Engineer: The target is a Tram-like protein from an unclassified Campylobacter, with this sequence: MNTLNKGINMLNFTNMNYIDLKAFTKKKTIFCALNSNAFCMSYEGKNRFLQKDGLALLSLQEELYKTFNLKQKLRYFFIKNALCSKAKTILEEKGFICSYVI

The starting binder is an antibody Fv, numbered sequentially along each chain: VH: QVQLVQSGAEVKKPGSSVKVSCKASGYTYTSYYTHWVRQAPGQGLEWMGVIDPGNGSTDYNQRFKGRVTITADESTSTAYMELSSLRSEDTAVYYCARSTIVSWYFDYWGQGTLVTVSS VL: DIVMTQTPLSLSVTPGQPASISCRSSRSLDDDGYLRGVHWYLQKPGQSPQLLIYKVPYREIGVPDRFSGSGSGTDFTLKISRVEAEDVGVYYCSQDDDDSSTFGQGTKLEIK

Here is the predicted structure of the unmutated complex.
């Protein structure tokens, strides 16, 4: 089970719609799903998630919100690998809840 | 209220250099890339290069590599483009513009800076 | 690397008539189904360019719905369903698929 699905199941989110990110990023390690209340993203890569990766994730989240007129106030980031403290800080300052998934 | 404000017009002699500034406001400066695009009189748009203002990383259109230097000062939210060894063909309006990190469409542009190169 | 070729380079349109501008890339922008997109700008006389369409087909906020973008692969089109006087200017396509940005040569739209 990928990191996104594990996070969704851990929080008991239901009626999730998966967004195909191919039109928005060439990164193959980022996944996204949402419902009426929550917007969820995950990192499936093995490398440490750095500050620059956090900035790119925020850029992508903002573009998706603009393009699809999204309104969800609950935003989650699921990761099972090392999350650098600078990356965690910038994501949390923008309202992401960063959750580790085993 | 995103705004990009550029320095004023310049008249330069061939062989000299010009440095154009672009001050950003209304957004988190390090969350976006800053680009430079020029337009010779009666001609189209030509991308010159980009800077990540958070770490100073740059990339340049090969046509300008060696003559163009782009820098940024995060503390003043200001980018600079310096073009050296000026020729008459460098007479153009120079624009700064911003893009997102992941997608390089330019949603906000500076007002443009005319640089005239003549003897 | 990637060349964007616009046609026509100039067009003259009676107000209320449709207009169509083509942009062709020198190679496919549909890389393994991953697109960075094609974008469209209008430069009105004496002004900086303004974004109309980003990552075809998405319309920028505030752009009238008479503007639409379409296309894939190498062929992209901007359409104006009914041209108005305020639409005069030069239209540019661009792409960002190769970690660079290149523009088409521009299409001048005039009112007849």
């Amino acid at each position: 089970m990928n990191t996104l699905n594990k996070g969704i199941n851990m929080l008991n989110f239901t009626n999730m719609n998966y967004i195909d990110l191919k039109a928005f990023t060439k990164k193959k390690t980022i996944f996204c799903a949402l419902n009426s209340n929550a917007f969820c993203m995950s990192y499936e890569g093995k490398n440490r998630f750095l500050q620059k990766d956090g900035l790119a994730l925020l850029s992508l989240q903002e573009e998706l919100y603009k393009t699809f007129n999204l309104k969800q106030k609950l935003r989650y980031f699921f990761i099972k690998n090392a999350l650098c403290s600078k990356a965690k800080t910038i994501l949390e300052e923008k309202g992401f809840i960063c959750s580790y998934v085993i | 209220q995103v705004q990009l404000v550029q320095s004023g017009a310049e008249v330069k002699k061939p062989g000299s250099s010009v440095k154009v500034s672009c001050k950003a406001s209304g957004y988190t400066y390090t969350s976006y890339y800053t680009h430079w695009v020029r337009q010779a009189p009666g001609q189209g748009l030509e991308w010159m290069g980009v800077i990540d203002p958070g770490n100073g990383s740059t990339d340049y259109n090969q046509r300008f590599k060696g003559r163009v230097t782009i820098t940024a000062d995060e503390s003043t939210s200001t980018a600079y483009m310096e073009l050296s060894s000026l020729r008459s063909e460098d007479t153009a309006v120079y624009y700064c513009a911003r893009s997102t990190i992941v997608s390089w469409y330019f949603d906000y542009w500076g007002q443009g800076t005319l640089v005239t190169v003549s003897s | 690397d990637i060349v964007m070729t616009q046609t026509p380079l100039s067009l003259s349109v009676t107000p209320g008539q449709p207009a169509s501008i083509s942009c062709r890339s020198s190679r496919s922008l549909d890389d393994d189904g991953y697109l960075r997109g094609v974008h469209w700008y209008l430069q009105k006389p004496g002004q900086s360019p303004q974004l109309l369409i980003y990552k075809v087909p998405y319309r920028e906020i505030g752009v009238p719905d008479r503007f639409s973008g379409s296309g894939s692969g190498t062929d992209f089109t901007l359409k104006i369903s009914r041209v108005e006087a305020e639409d005069v200017g030069v239209y540019y396509c661009s792409q960002d698929d190769d970690d660079s940005s290149t523009f088409g040569q521009g299409t001048k739209l005039e009112i007849k």

Where does it sit?

Analyst: It covers a helical stretch of the target from Leu55 to Thr67 and a lysine-rich loop from Lys22 to Lys28. All structures and binding effects here are computed predictions, not experimental measurements.

Engineer: With that design as the baseline, what about heavy p.Ile101Phe/light p.Ile61Val, in CDR-H3 and CDR-L2?

Analyst: This mutant ranks far lower. Heavy Ile101 normally rests against target Leu55 and Ala56 and hydrogen-bonds through its backbone to Ser59, while light Ile61 touches target Lys66. The mutant cannot be placed reliably. Phenylalanine may crowd the helix, but either replacement could be responsible.

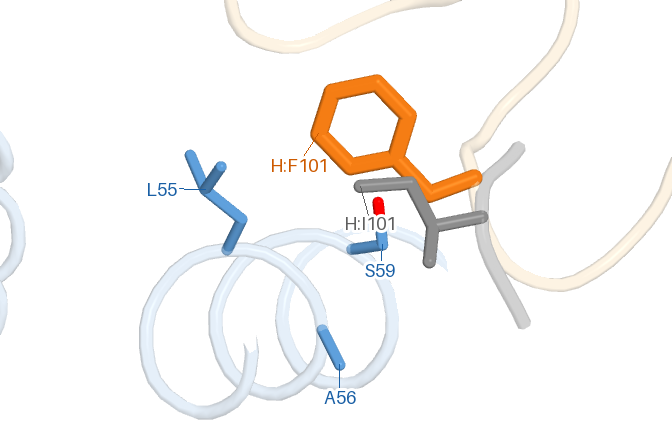
Heavy p.Ile101Phe, with the old side chain gray, the new one orange, and target Leu55, Ala56 and Ser59 blue. Throughout, dashed lines are the polar contacts of just the one model drawn; the description keeps to bonds found in a majority of the models.

Engineer: How does heavy p.Gly54Tyr, in CDR-H2, fare?

Analyst: Predicted binding is about the same. Glycine has no stable contact, whereas tyrosine hydrogen-bonds to target Gln51 and lies against it and Leu55. These additions bring no clear benefit, so glycine stays.

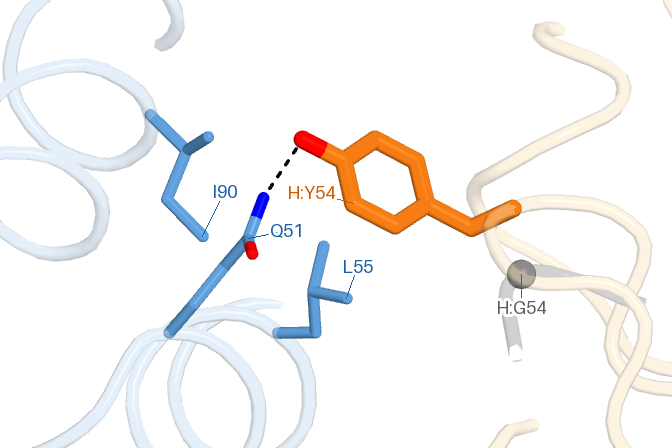
Heavy p.Gly54Tyr with target Gln51, Leu55 and Ile90.

Engineer: And heavy p.Tyr32Phe/p.Ile101Val, in CDR-H1 and CDR-H3?

Analyst: The pair is expected to reduce affinity sharply. Phenylalanine lacks the hydroxyl for Tyr32's hydrogen bond to target Glu62, and valine offers less surface to target Leu55 and Ala56. No dependable pose emerges, and the two effects cannot be separated.

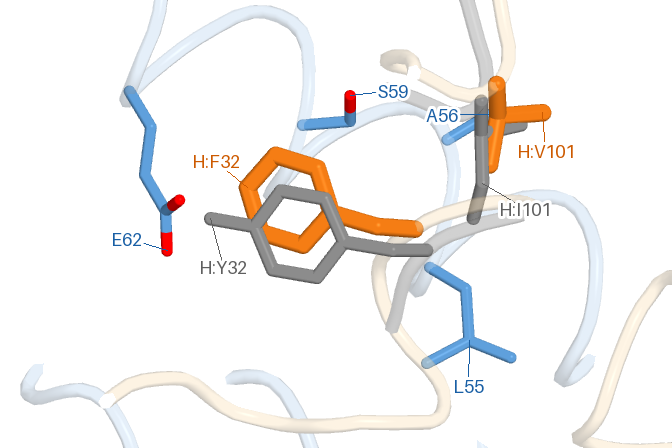
Heavy p.Tyr32Phe/p.Ile101Val with target Leu55, Ala56, Ser59 and Glu62.

Engineer: What does heavy p.Ser31Glu/p.Thr100Leu do in those same loops?

Analyst: It is predicted to boost binding and becomes the baseline. Ser31 has no regular partner, but Glu31 forms a salt bridge with target Lys94. Thr100 only grazes target Ser59 and Glu63, while the longer leucine settles against Glu62 and Glu63, plausibly along their carbon stems.

Heavy Tyr32 and Tyr105 also gain packing against those glutamates, though light Lys55 loses contact with target Phe24 and light Asp97 loses its salt bridge to target Lys26. Neither replacement can take the credit alone.

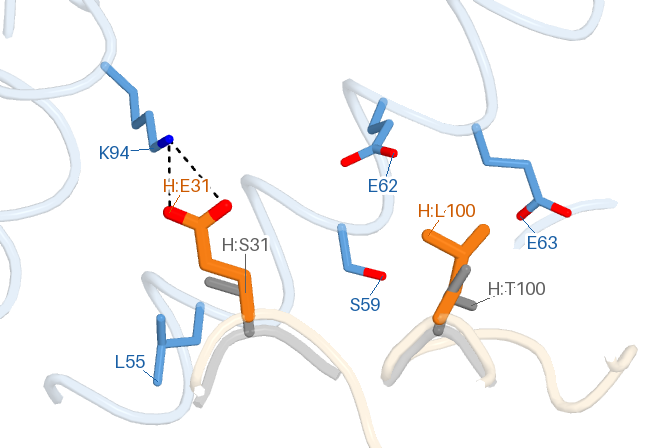
Heavy p.Ser31Glu/p.Thr100Leu with target Ser59, Glu62, Glu63 and Lys94.

Engineer: What about heavy p.Ile101Leu/light p.Tyr54Leu, pairing CDR-H3 with a framework position?

Analyst: That is computed to be strongly unfavorable. In the baseline, heavy Ile101 meets target Leu55 and Ser59, and light Tyr54 leans on target Lys66 and hydrogen-bonds to Thr67. A leucine side chain cannot make that bond, which may matter, but the pose is uncertain and two residues change together.

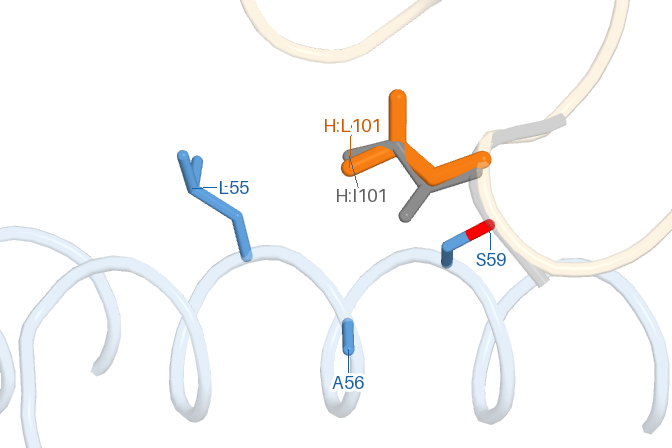
Heavy p.Ile101Leu with target Leu55, Ala56 and Ser59.

Engineer: And light p.Tyr58Ala, in CDR-L2?

Analyst: It is predicted to diminish binding greatly. The tyrosine lies against target Phe24 and Thr67, and with only a methyl group there, the binder has no convincing placement. The ring appears to be an important support.

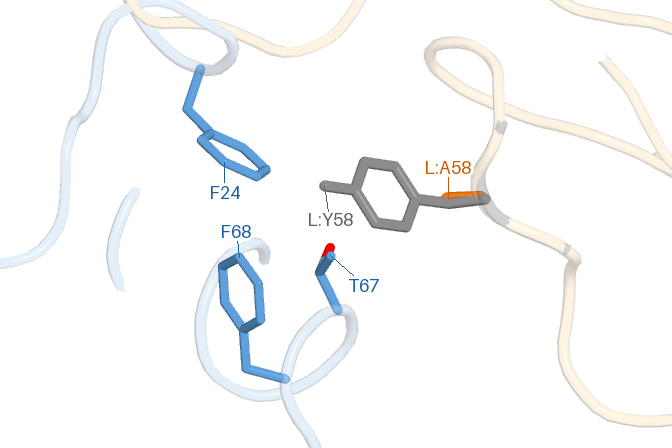
Light p.Tyr58Ala, laid onto the baseline pose, with target Phe24, Thr67 and Phe68.

Engineer: How about light p.Tyr34Phe, in CDR-L1?

Analyst: It ranks about level and is not kept. Tyrosine touches target Lys22, Lys26 and Lys28, while phenylalanine retains only Lys26. The hydroxyl and the wider reach both seem dispensable.

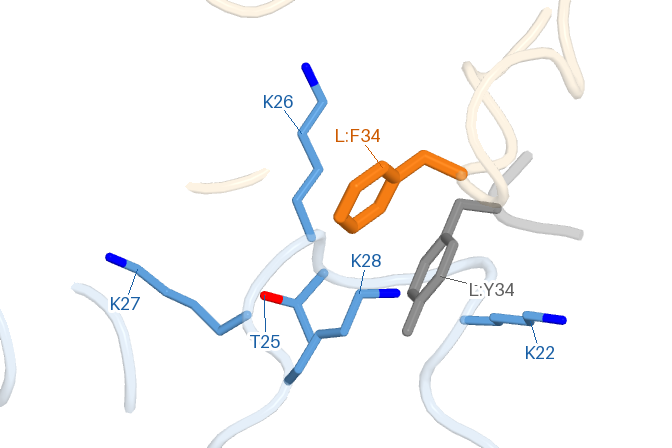
Light p.Tyr34Phe with target Lys22, Lys26 and Lys28.

Engineer: What happens with heavy p.Ser103Ala/light p.Tyr58Ser, in CDR-H3 and CDR-L2?

Analyst: This mutant ranks far below the baseline. Alanine removes the hydroxyl that bonds to target Glu63, and serine removes the ring beside target Phe24 and Thr67. No trustworthy pose results. Given the alanine result at light 58, losing the ring could suffice, so heavy Ser103's importance remains open.

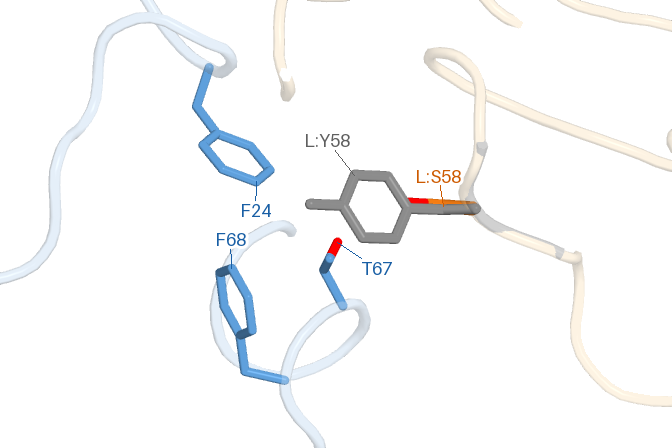
Light p.Tyr58Ser, laid onto the baseline pose, with target Phe24, Thr67 and Phe68.

Engineer: And light p.Arg36Pro, in CDR-L1?

Analyst: It is computed to be roughly neutral, so arginine stays. Arginine puts a positive charge near target Lys26, whereas proline makes no lasting contact. Light Asp97 regains its salt bridge to Lys26, and light Tyr34 trades target Lys28 for Thr25. Removing the apparent repulsion may be worth little, or proline's rigidity may offset it.

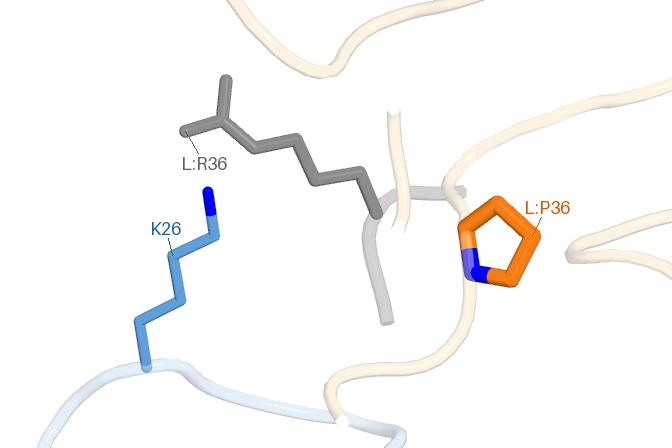
Light p.Arg36Pro with target Lys26.

Engineer: What does light p.Asp96Glu do in CDR-L3?

Analyst: It is expected to enhance affinity and joins the baseline. Neither acid makes steady contact with the target. Elsewhere, light Leu35 gains a backbone-to-backbone hydrogen bond with target Lys22, and light Tyr58 loses contact with target Phe24. The longer side chain may adjust how CDR-L1 sits, but no direct contact explains the gain.

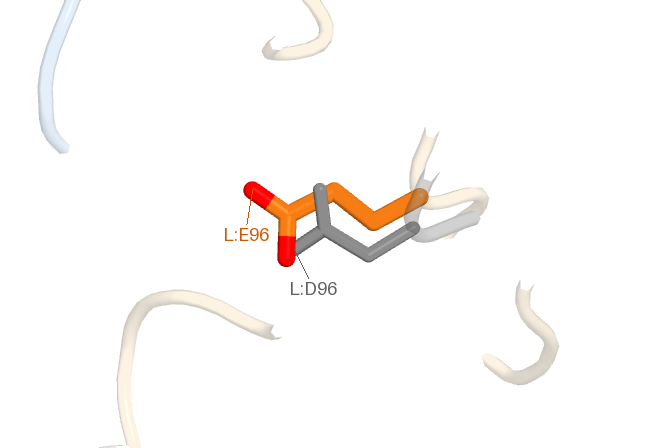
Light p.Asp96Glu, with no target residue close enough to draw.

Engineer: How does heavy p.Asn55Asp, in CDR-H2, compare?

Analyst: Expected affinity hardly moves, and the baseline stands. Asparagine has no consistent partner, while aspartate forms a salt bridge with target Lys52. At the interface's edge, that pairing may barely repay the cost of displacing water.

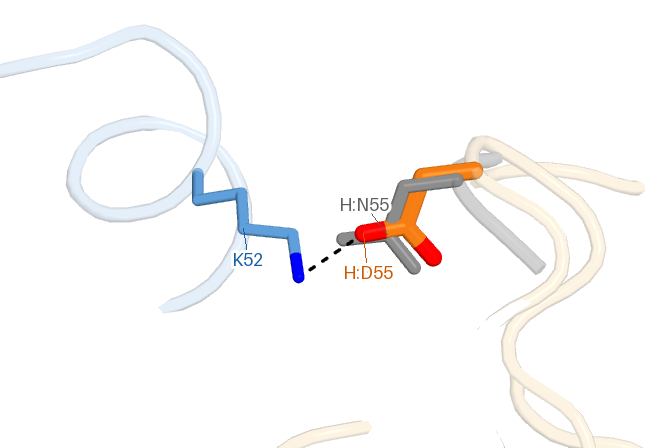
Heavy p.Asn55Asp with target Lys52.

Engineer: And light p.Asp30Glu, in CDR-L1?

Analyst: It ranks about the same and is not carried forward. Neither residue engages the target steadily. Nearby, light Asp31 gains a salt bridge to target Lys26 and light Tyr34 reaches target Phe24, without evident benefit.

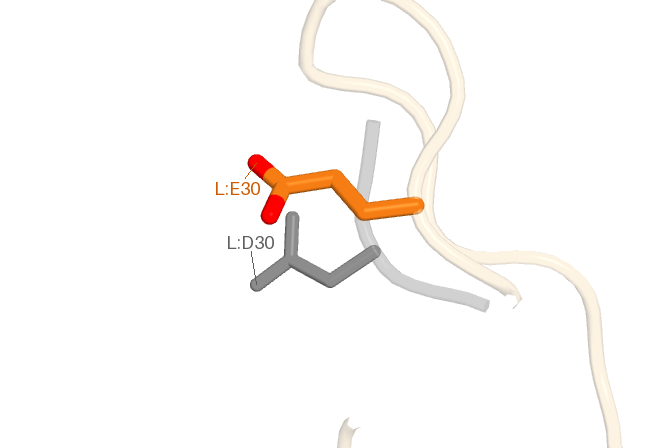
Light p.Asp30Glu, with no target residue near enough to show.

Engineer: What about light p.Tyr58Met, in CDR-L2?

Analyst: Methionine is computed to be highly unfavorable. It touches target Thr67 as tyrosine does, but heavy Tyr105 loses its hydrogen bond and packing with target Glu63, and light Leu35 loses its backbone bond to target Lys22. The rigid ring may position both chains in a way that a flexible side chain cannot.

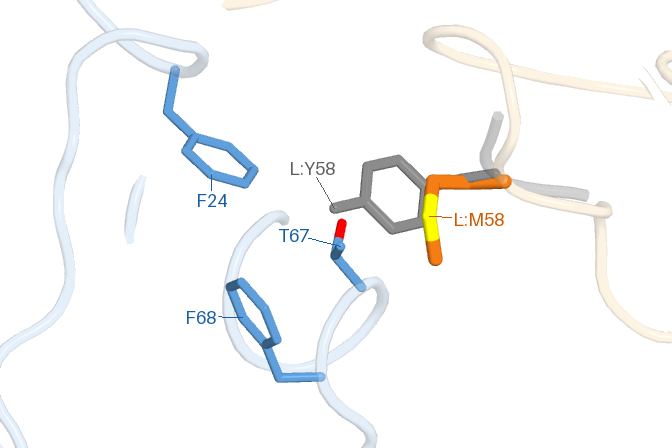
Light p.Tyr58Met with target Phe24, Thr67 and Phe68.

Engineer: How does heavy p.Ile101Leu fare on its own?

Analyst: Predicted binding is essentially unchanged, and isoleucine stays. Leucine keeps the contact with target Leu55 and the backbone bond to Ser59, shifting its other packing from Ala56 to Ser59. Light Tyr58 also regains target Phe24. This tolerance points to light p.Tyr54Leu as the likelier problem in the earlier pair, although the baseline has since changed.

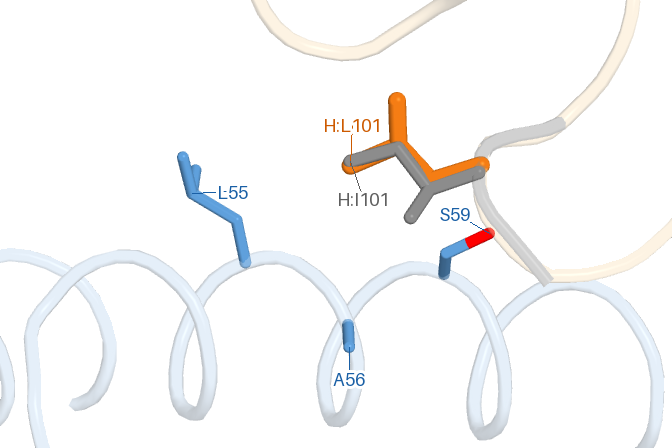
Heavy p.Ile101Leu with target Leu55, Ala56 and Ser59.

Engineer: And heavy p.Val102Ile/light p.Tyr54Ile, in CDR-H3 and the framework?

Analyst: Together they are predicted to diminish binding severely. Heavy Ile102 preserves valine's contacts with target Ala56, Ser59 and Leu60, including the backbone bond to Ser59. Light Ile54, however, loses tyrosine's hold on target Lys66 and Thr67. That makes the light replacement the likelier cause, though it is not isolated.

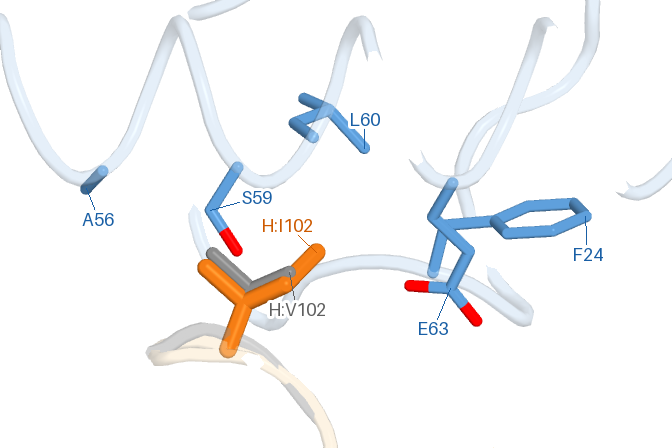
Heavy p.Val102Ile with target Ala56, Ser59 and Leu60.

Engineer: What of heavy p.Leu100Trp/light p.Tyr54Arg, in the same regions?

Analyst: This mutant is expected to reduce affinity greatly. It has no reliable pose to compare. Tryptophan may be too bulky where leucine meets target Glu62 and Glu63, and arginine swaps the ring beside target Lys66 and Thr67 for a charge that could repel the lysine. Either could contribute.

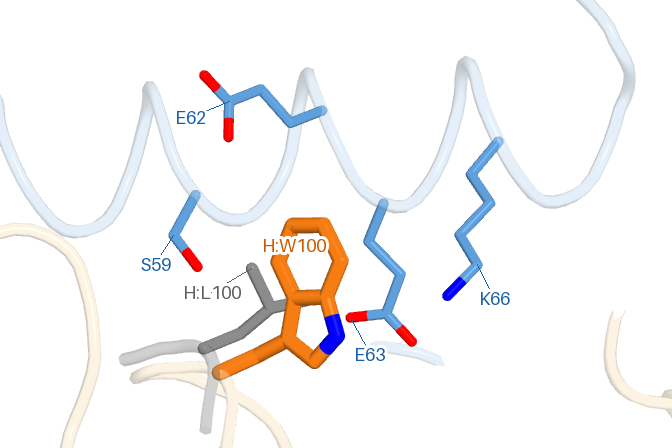
Heavy p.Leu100Trp with target Ser59, Glu62, Glu63 and Lys66.

Engineer: Which design is best overall?

Analyst: The one carrying heavy p.Ser31Glu/p.Thr100Leu and light p.Asp96Glu. It ranks far higher than the start, and its interface is predicted with confidence. Its sequence is: VH: QVQLVQSGAEVKKPGSSVKVSCKASGYTYTEYYTHWVRQAPGQGLEWMGVIDPGNGSTDYNQRFKGRVTITADESTSTAYMELSSLRSEDTAVYYCARSLIVSWYFDYWGQGTLVTVSS VL: DIVMTQTPLSLSVTPGQPASISCRSSRSLDDDGYLRGVHWYLQKPGQSPQLLIYKVPYREIGVPDRFSGSGSGTDFTLKISRVEAEDVGVYYCSQEDDDSSTFGQGTKLEIK

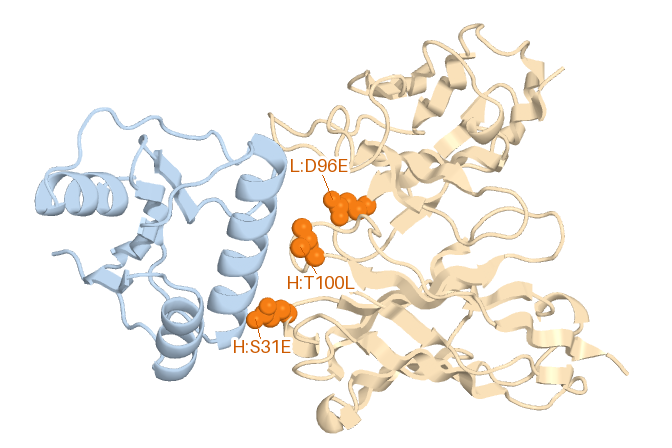
The final complex, with the target pale blue, the binder pale orange, and side chains that differ from the start as orange spheres.

Engineer: So what does this target want from a binder?

Analyst: The predictions favor medium-sized aliphatic residues at heavy 100 to 102, lying along the target's helix. Around them, heavy Tyr32, Ser103 and Tyr105 offer hydroxyls to target Glu62 and Glu63. Complementary charges pair light Lys55 with target Glu63, light Glu60 with target Lys66, and heavy Glu31 with target Lys94, though Glu31's benefit is seen only together with heavy Leu100.

They also favor tyrosines near target Thr67, clearly at light 58 and probably at light 54, and glutamate over aspartate at light 96, apparently for an indirect reason. The CDR-L1 and CDR-H2 positions sampled are more forgiving, but new contacts from replacements there add little.

The predictions argue against small or flexible residues at light 58. More tentatively, because those replacements come in pairs, they also argue against giving up light Tyr54 or putting large aromatic rings at heavy 100 and 101.